Client: The target is an HTH tetR-type domain-containing protein from Alphaproteobacteria, and its site mixes greasy helical surface with arginine-bearing loops. How does a small helical binder satisfy both?

Target sequence: MDIMSRGPRKGAKSQGDTATREAEVVAAAAELFARDGYAGTSIRDIGEKVGLLGGSLYYYIRSKEALFVRIHDDALQTAEDRIRAAIEGVTDPNARLATACRTLLAIQLDPNSLTTPLMNDFRSVPGNVREQLVERRDAFEDLFRDLVREASLPAGVDREVYRILLLTTLNSAASWYRPGRLSLDEVAQQILRTYSIT

Starting binder: SSDIEMVKDLKKSLVEPAKFLAFIFKVSVPSLEKSDDFEELFDELLIAVGSKNESFKKAADLLDNAYSNASKLLKKLQ

Predicted structure:
Amino acid sequence: MDIMSRGPRKGAKSQGDTATREAEVVAAAAELFARDGYAGTSIRDIGEKVGLLGGSLYYYIRSKEALFVRIHDDALQTAEDRIRAAIEGVTDPNARLATACRTLLAIQLDPNSLTTPLMNDFRSVPGNVREQLVERRDAFEDLFRDLVREASLPAGVDREVYRILLLTTLNSAASWYRPGRLSLDEVAQQILRTYSIT
Amino acid sequence: SSDIEMVKDLKKSLVEPAKFLAFIFKVSVPSLEKSDDFEELFDELLIAVGSKNESFKKAADLLDNAYSNASKLLKKLQ
Repeated sequence: MDIMSRGPRKGAKSQGDTATREAEVVAAAAELFARDGYAGTSIRDIGEKVGLLGGSLYYYIRSKEALFVRIHDDALQTAEDRIRAAIEGVTDPNARLATACRTLLAIQLDPNSLTTPLMNDFRSVPGNVREQLVERRDAFEDLFRDLVREASLPAGVDREVYRILLLTTLNSAASWYRPGRLSLDEVAQQILRTYSIT
Repeated sequence: SSDIEMVKDLKKSLVEPAKFLAFIFKVSVPSLEKSDDFEELFDELLIAVGSKNESFKKAADLLDNAYSNASKLLKKLQ
């Protein structure tokens, strides 16, 4: 900080330090990407939302591609960290998978998350951007690959297919979930039952 | 009740895994972009991919079983 310490300009409004302004840019970008999609969002749109001219915005963000990849990767890492924390200390493999599913439902259903829609928008971005997302998505998939490998599944079930279909259902939760009498634990168990885990 | 509606919505949402199967198997069918109807999309995928793709058959069977299980649960709740 001290080697980067440039106090606010005299007469400048309370814009805060570089990290605070960067966080505002990231939050605005996440909202616009979620609302308008990757293709429907420009760096200029982001700048207008935060009150910056396009040139000033490039001090914080070098490209739309890099910004999207950053937001996407941070969202997936945060989701993975939450899931790993939730299953810590759970020793039964079936309970570990169920807890992971419940936690992912909670993440997918958080109405306050600006980045959860971007976790789901992998297929709608250009191929050159999608290629940059692969490493982080593979790491997230590995978590569930490990959980499914250890779970009790009926004989003959293809575990890669099971994982893919399970995650697709969980990741679309905002489109099908309604609050009701069932807890998220019970909803997760019903999803697992639907895919014949027991 | 809300449990019945949740299961109805879950059953409808199985169109999303079906769309993902289309993506995985690189298949384009008329209902892919427009339909929220699982049965319509699923039937189109079965026709388009054909009966001899073993990987597709494994995925399709698991998804069809999930759809059937959701239907059975819905009947029990009603």

Consultant: We can compare substitutions in the binder, judging each design against the incumbent, the best so far. All structures and effects here are predicted, and none is measured.

Client: Suppose S2V/K19Q is introduced. What happens to binding?

Consultant: It probably weakens sharply. In binder helix 1, Ser2 grazes target Gly180 and Arg181, and Lys19 grazes target Arg123. A hydroxyl and a positive charge go together, and the design has no reliable placement to show which matters.

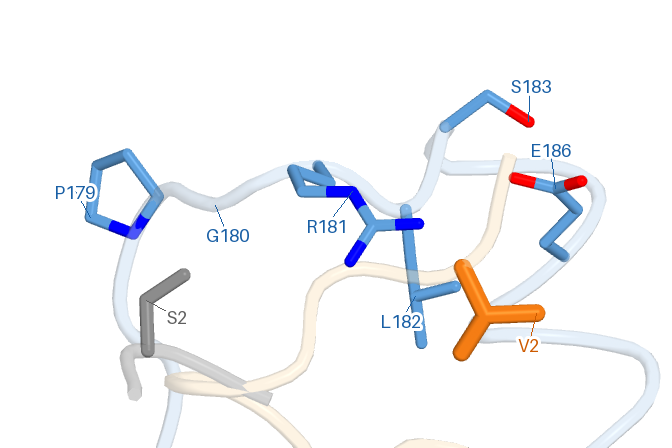
S2V overlaid on the incumbent's pose near target Gly180 and Arg181, with the old side chain gray, the new one orange and target residues blue. Here and below, any dashes link polar atoms that lie close in one sampled model; the discussion ignores those that don't recur across predictions.

Client: How would you categorise P17L/K19D: affinity-enhancing, reducing or neutral?

Consultant: Strongly affinity-reducing, by prediction. Binder Pro17 rests against target Thr168. Leucine adds bulk and may alter the helix's shape, while aspartate reverses the charge at 19. No convincing complex emerges, and neither can be blamed alone.

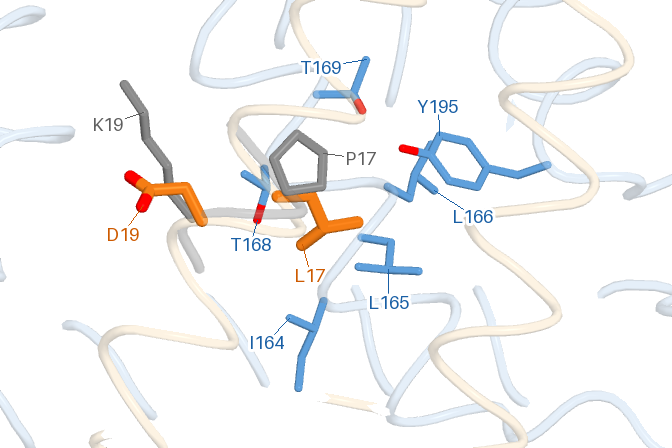
P17L/K19D overlaid on the incumbent's pose near target Leu165 and Thr168.

Client: If we make L63Q/L73Y, do we lose affinity?

Consultant: Yes, predicted affinity falls steeply. In binder helix 3, Leu63 meets target Leu165 and Leu73 meets target Gln190. Polar glutamine may suit the greasy contact poorly, or tyrosine may be too bulky, but their new contacts are uncertain.

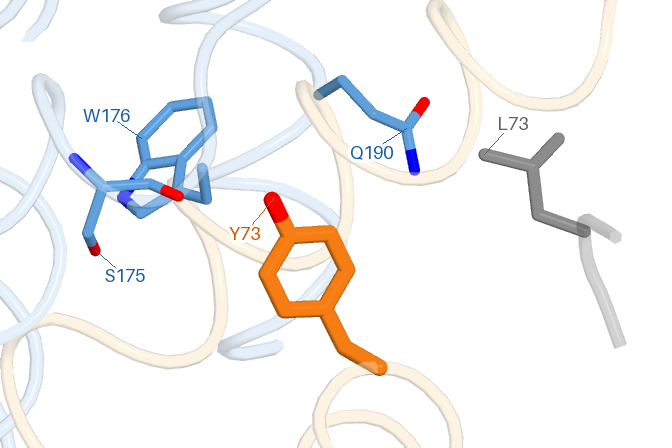
L73Y overlaid on the incumbent's pose near target Trp176 and Gln190.

Client: What happens to binding with F23E?

Consultant: It likely drops a long way. Binder Phe23, in helix 1, lies against target Arg123. Glutamate could in principle pair with that arginine, yet the design finds no dependable binding position.

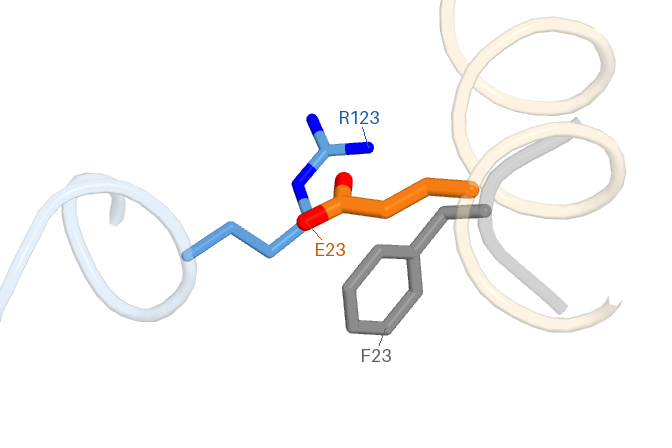
F23E overlaid on the incumbent's pose beside target Arg123.

Client: Quick check on D3Q/L10A: gain, loss or wash?

Consultant: A large predicted loss. Binder Asp3 forms a salt bridge with target Arg181 and touches Leu182, while binder Leu10 meets target Ile191. Losing either the charge or the nonpolar bulk could explain why no clear complex forms.

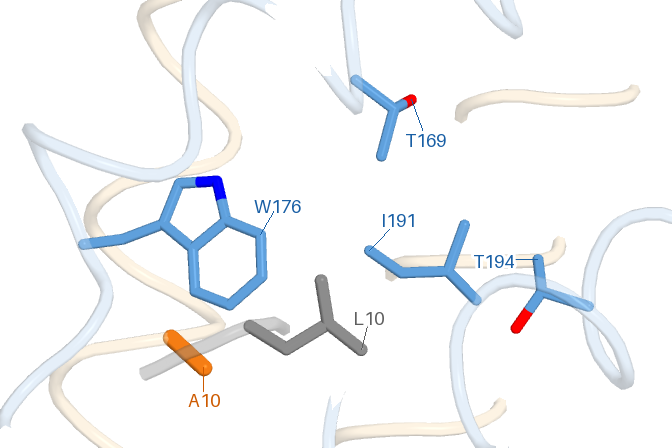
L10A with target Thr169, Trp176 and Ile191.

Client: Suppose we introduce L21H. How does binding respond?

Consultant: It probably weakens greatly. Binder Leu21, in helix 1, only brushes target Leu165, and with histidine the placement is uncertain. A polar ring may disturb the interface edge or the binder's own packing.

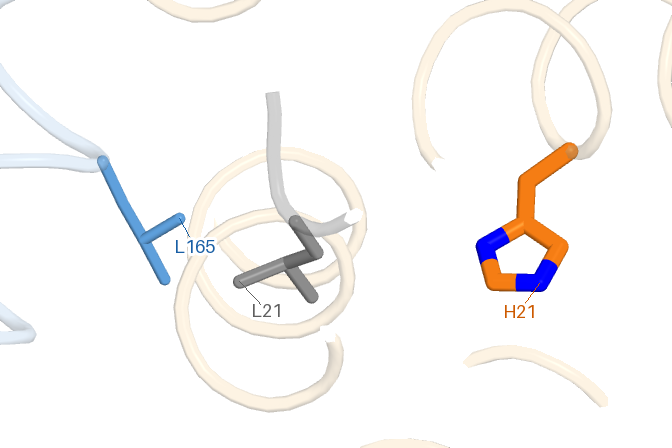
L21H overlaid on the incumbent's pose beside target Leu165.

Client: Which category does S2V alone fall into?

Consultant: Strongly affinity-reducing in the prediction, with no reliable complex, so it needs no help from K19Q to do harm. Binder Ser2's faint contact with target Gly180 and Arg181 doesn't explain so large an effect.

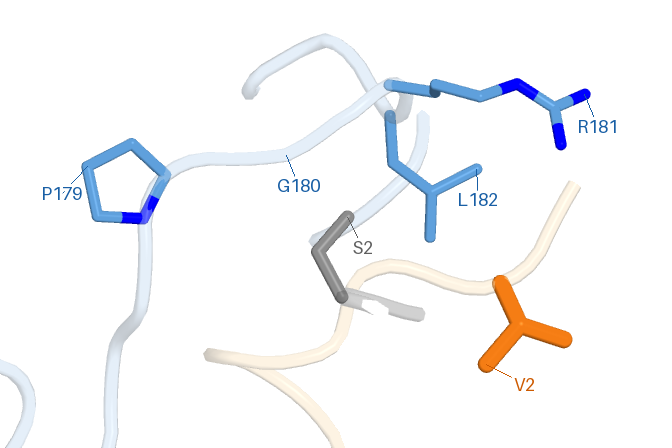
S2V overlaid on the incumbent's pose near target Pro179, Gly180 and Arg181.

Client: Does N65E cost us affinity?

Consultant: Yes, predicted affinity falls far. Binder Asn65, in helix 3, hardly reaches target Thr194, and the glutamate design has no settled position. The contacts offer no clear reason.

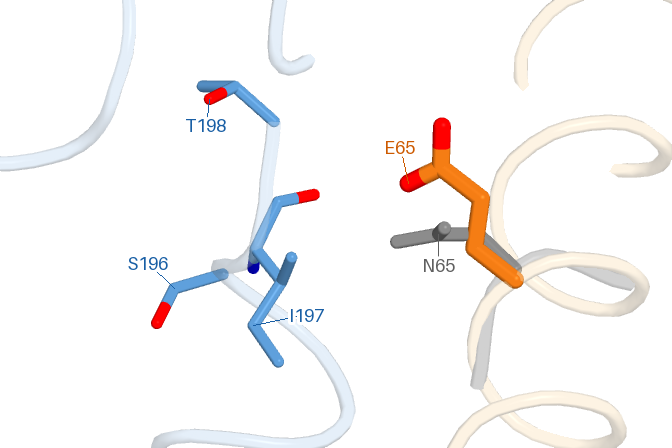
N65E with target Ser196, Ile197 and Thr198.

Client: What happens to binding in the F20K design?

Consultant: It likely rises a great deal. Binder Phe20, in helix 1, lies against target Arg123 and Ile164. Lysine keeps Ile164 and adds Thr168, though its charge sits near Arg123. Binder Glu16 and Phe23 lose their contacts with target Ser172 and Arg123, while binder Ser2 and Asp3 gain hydrogen bonds to the backbone of target Pro179 and Arg181. The helix may settle better against that loop. This becomes the incumbent.

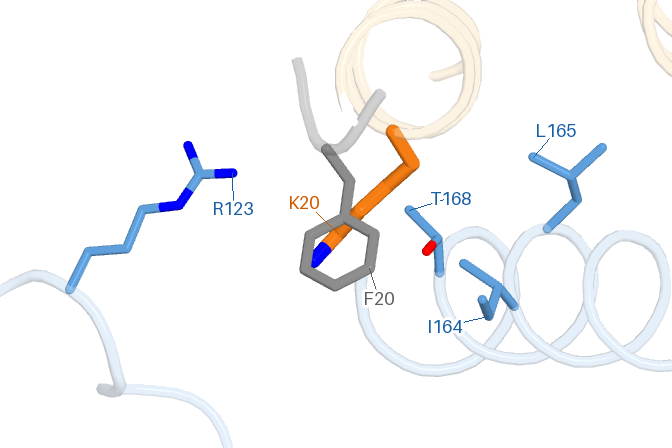
F20K with target Arg123, Ile164 and Thr168.

Client: E5R/D9L: gain, loss or wash?

Consultant: A predicted loss. In binder helix 1, Glu5 touches target Arg178 and Asp9 forms a salt bridge with it. Leucine keeps position 9 against target Trp176 and Arg178 but cannot pair charges, and arginine at 5 brings a like charge close. Poorer electrostatics plausibly outweigh a new backbone hydrogen bond between binder Ala66 and target Thr194.

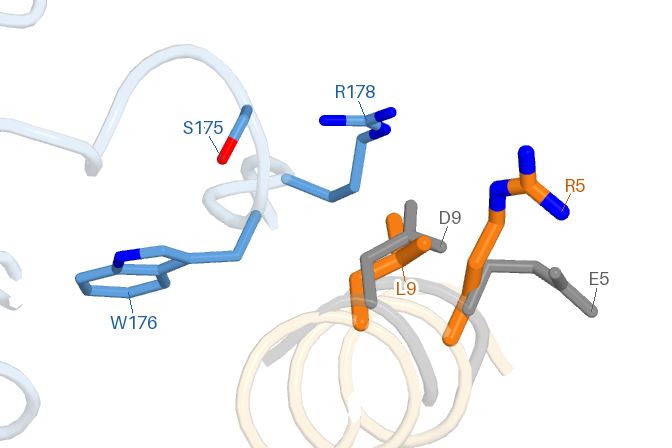
E5R/D9L with target Trp176 and Arg178.

Client: Suppose F23E is added now that the binder carries Lys20. What then?

Consultant: Binding probably weakens sharply again, with no trustworthy placement. Binder Phe23 has no steady target contact in this incumbent, so lost packing on target Arg123 is a poor explanation. The ring may instead support the binder's fold.

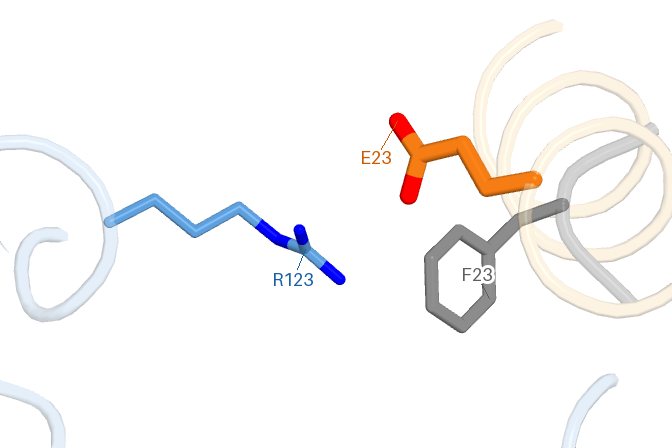
F23E beside target Arg123.

Client: How would you categorise S13T/L62I?

Consultant: Affinity-reducing, as modelled. Binder position 13, in helix 1, touches target Trp176 as either residue. In helix 3, Leu62 meets target Tyr162 and Tyr195, and isoleucine adds Val157, Val161 and Leu165. Binder Lys20 also loses its closeness to target Arg123. These contacts don't explain the loss, though branched threonine might fit awkwardly.

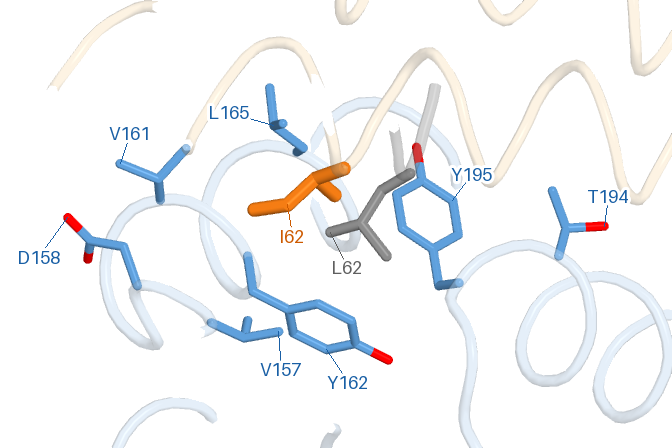
L62I with target Val157, Val161, Tyr162, Leu165 and Tyr195.

Client: If we make L10F/L62I, do we lose affinity?

Consultant: No, we are predicted to gain it. Binder Leu10 touches target Trp176, and the larger, aromatic phenylalanine also reaches Thr169. Binder Ile62 keeps target Tyr162 and Tyr195 and adds Val157 and Leu165, while binder Leu14 gains target Tyr195. Fuller nonpolar packing is the likely reason, although neither substitution is isolated. Both join F20K in the new incumbent.

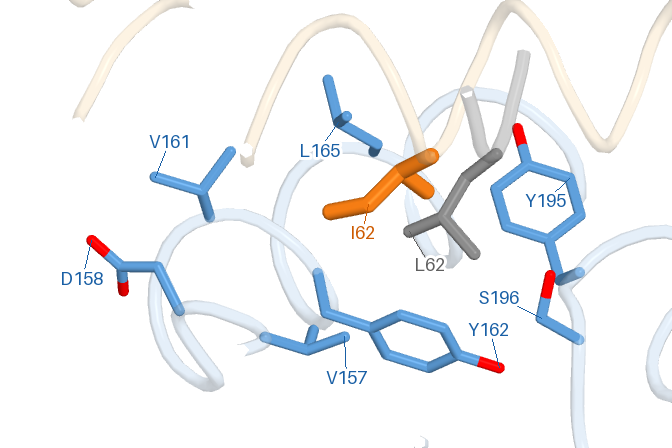
L62I with target Val157, Tyr162, Leu165 and Tyr195.

Client: What happens to binding with L21H/K58L?

Consultant: It likely falls steeply, leaving no clear complex. Binder Leu21 skims target Val161 and Leu165, and Lys58, in helix 3, skims target Gly156. Given its earlier result, L21H may suffice, so K58L's effect stays unknown.

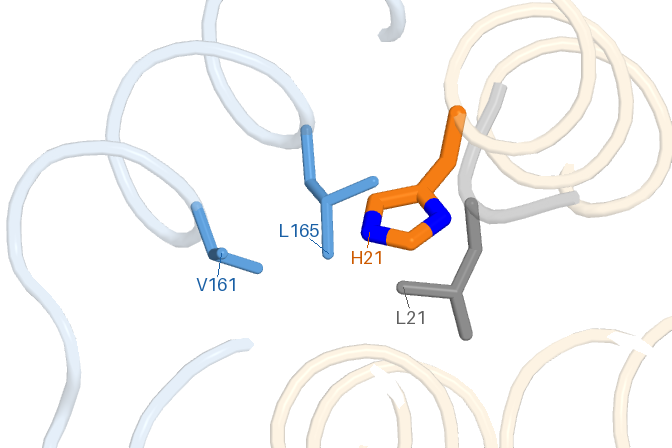
L21H with target Val161 and Leu165.

Client: Quick check on D9W/I62V: gain, loss or wash?

Consultant: A large predicted loss. Tryptophan removes the charge that binder Asp9 pairs with target Arg178 and adds bulk beside target Trp176. Valine shortens binder Ile62 in its hydrophobic patch. Either could hurt, and the new contacts are uncertain.

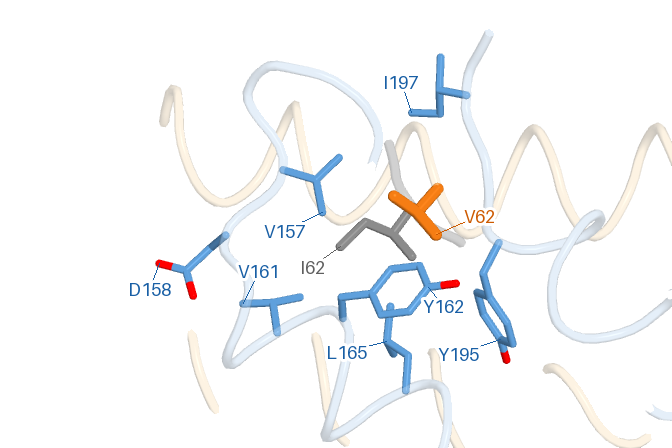
I62V with target Val157, Tyr162, Leu165 and Tyr195.

Client: Suppose S2Q/N69Y is introduced. What happens to binding?

Consultant: It probably weakens. Binder Ser2's hydrogen bond to the backbone of target Pro179 gives way to a glancing contact. In helix 3, Asn69 bonds to the backbone of target Arg193 and Thr194, whereas tyrosine bonds to Gln190. Binder Asp3, Leu14 and Ile62 also lose target Leu182, Tyr195 and Tyr162, respectively. The longer side chains may unseat both helices.

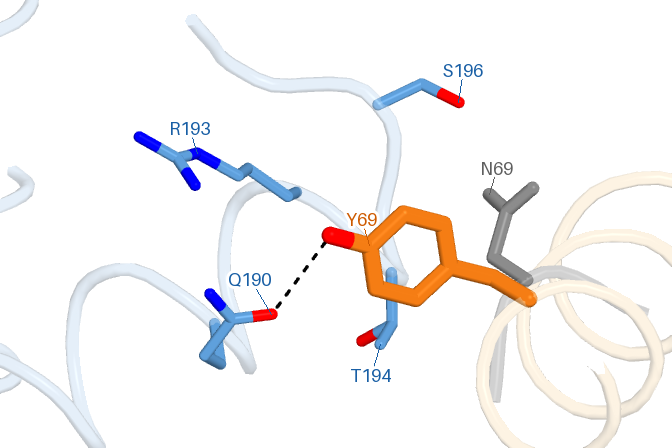
N69Y with target Gln190, Arg193 and Thr194.

Client: Which design is best overall?

Consultant: L10F/F20K/L62I, which has a confidently modelled interface and is predicted to bind far better than the start.

Its sequence: SSDIEMVKDFKKSLVEPAKKLAFIFKVSVPSLEKSDDFEELFDELLIAVGSKNESFKKAADILDNAYSNASKLLKKLQ

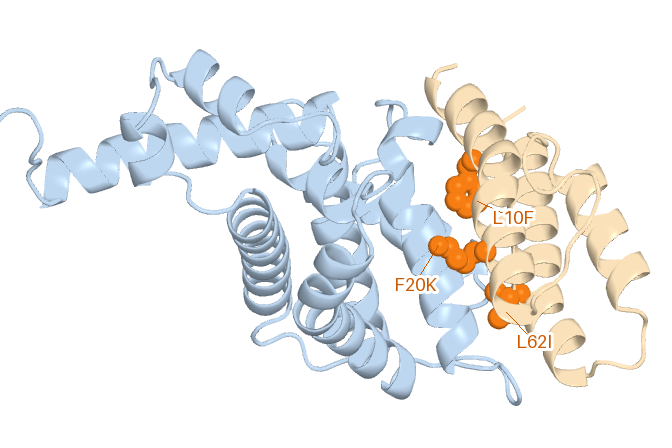
The whole complex, with the target pale blue, the binder pale orange and the L10F/F20K/L62I side chains as orange spheres.

Client: So what does this target want from a binder?

Consultant: The predictions favor a nonpolar centre: binder Phe10 against target Trp176 and Thr169, Pro17 against target Leu165 and Thr168, and binder Ile62 and Leu63 against target Leu165 and Tyr195. At binder position 20, beside target Ile164, they prefer flexible lysine to phenylalanine, the clearest single gain.

Around that centre they favor short polar side chains, with binder Ser2, Asp3 and Asn69 bonding to the target's backbone, and an acid at binder position 9 for target Arg178. Much of this rests on paired substitutions, so individual roles are less certain.

They disfavor valine at binder position 2, histidine at 21, glutamate at 23 or 65, and trading away the acids facing target Arg178. Even a residue with little target contact may not be safe to change.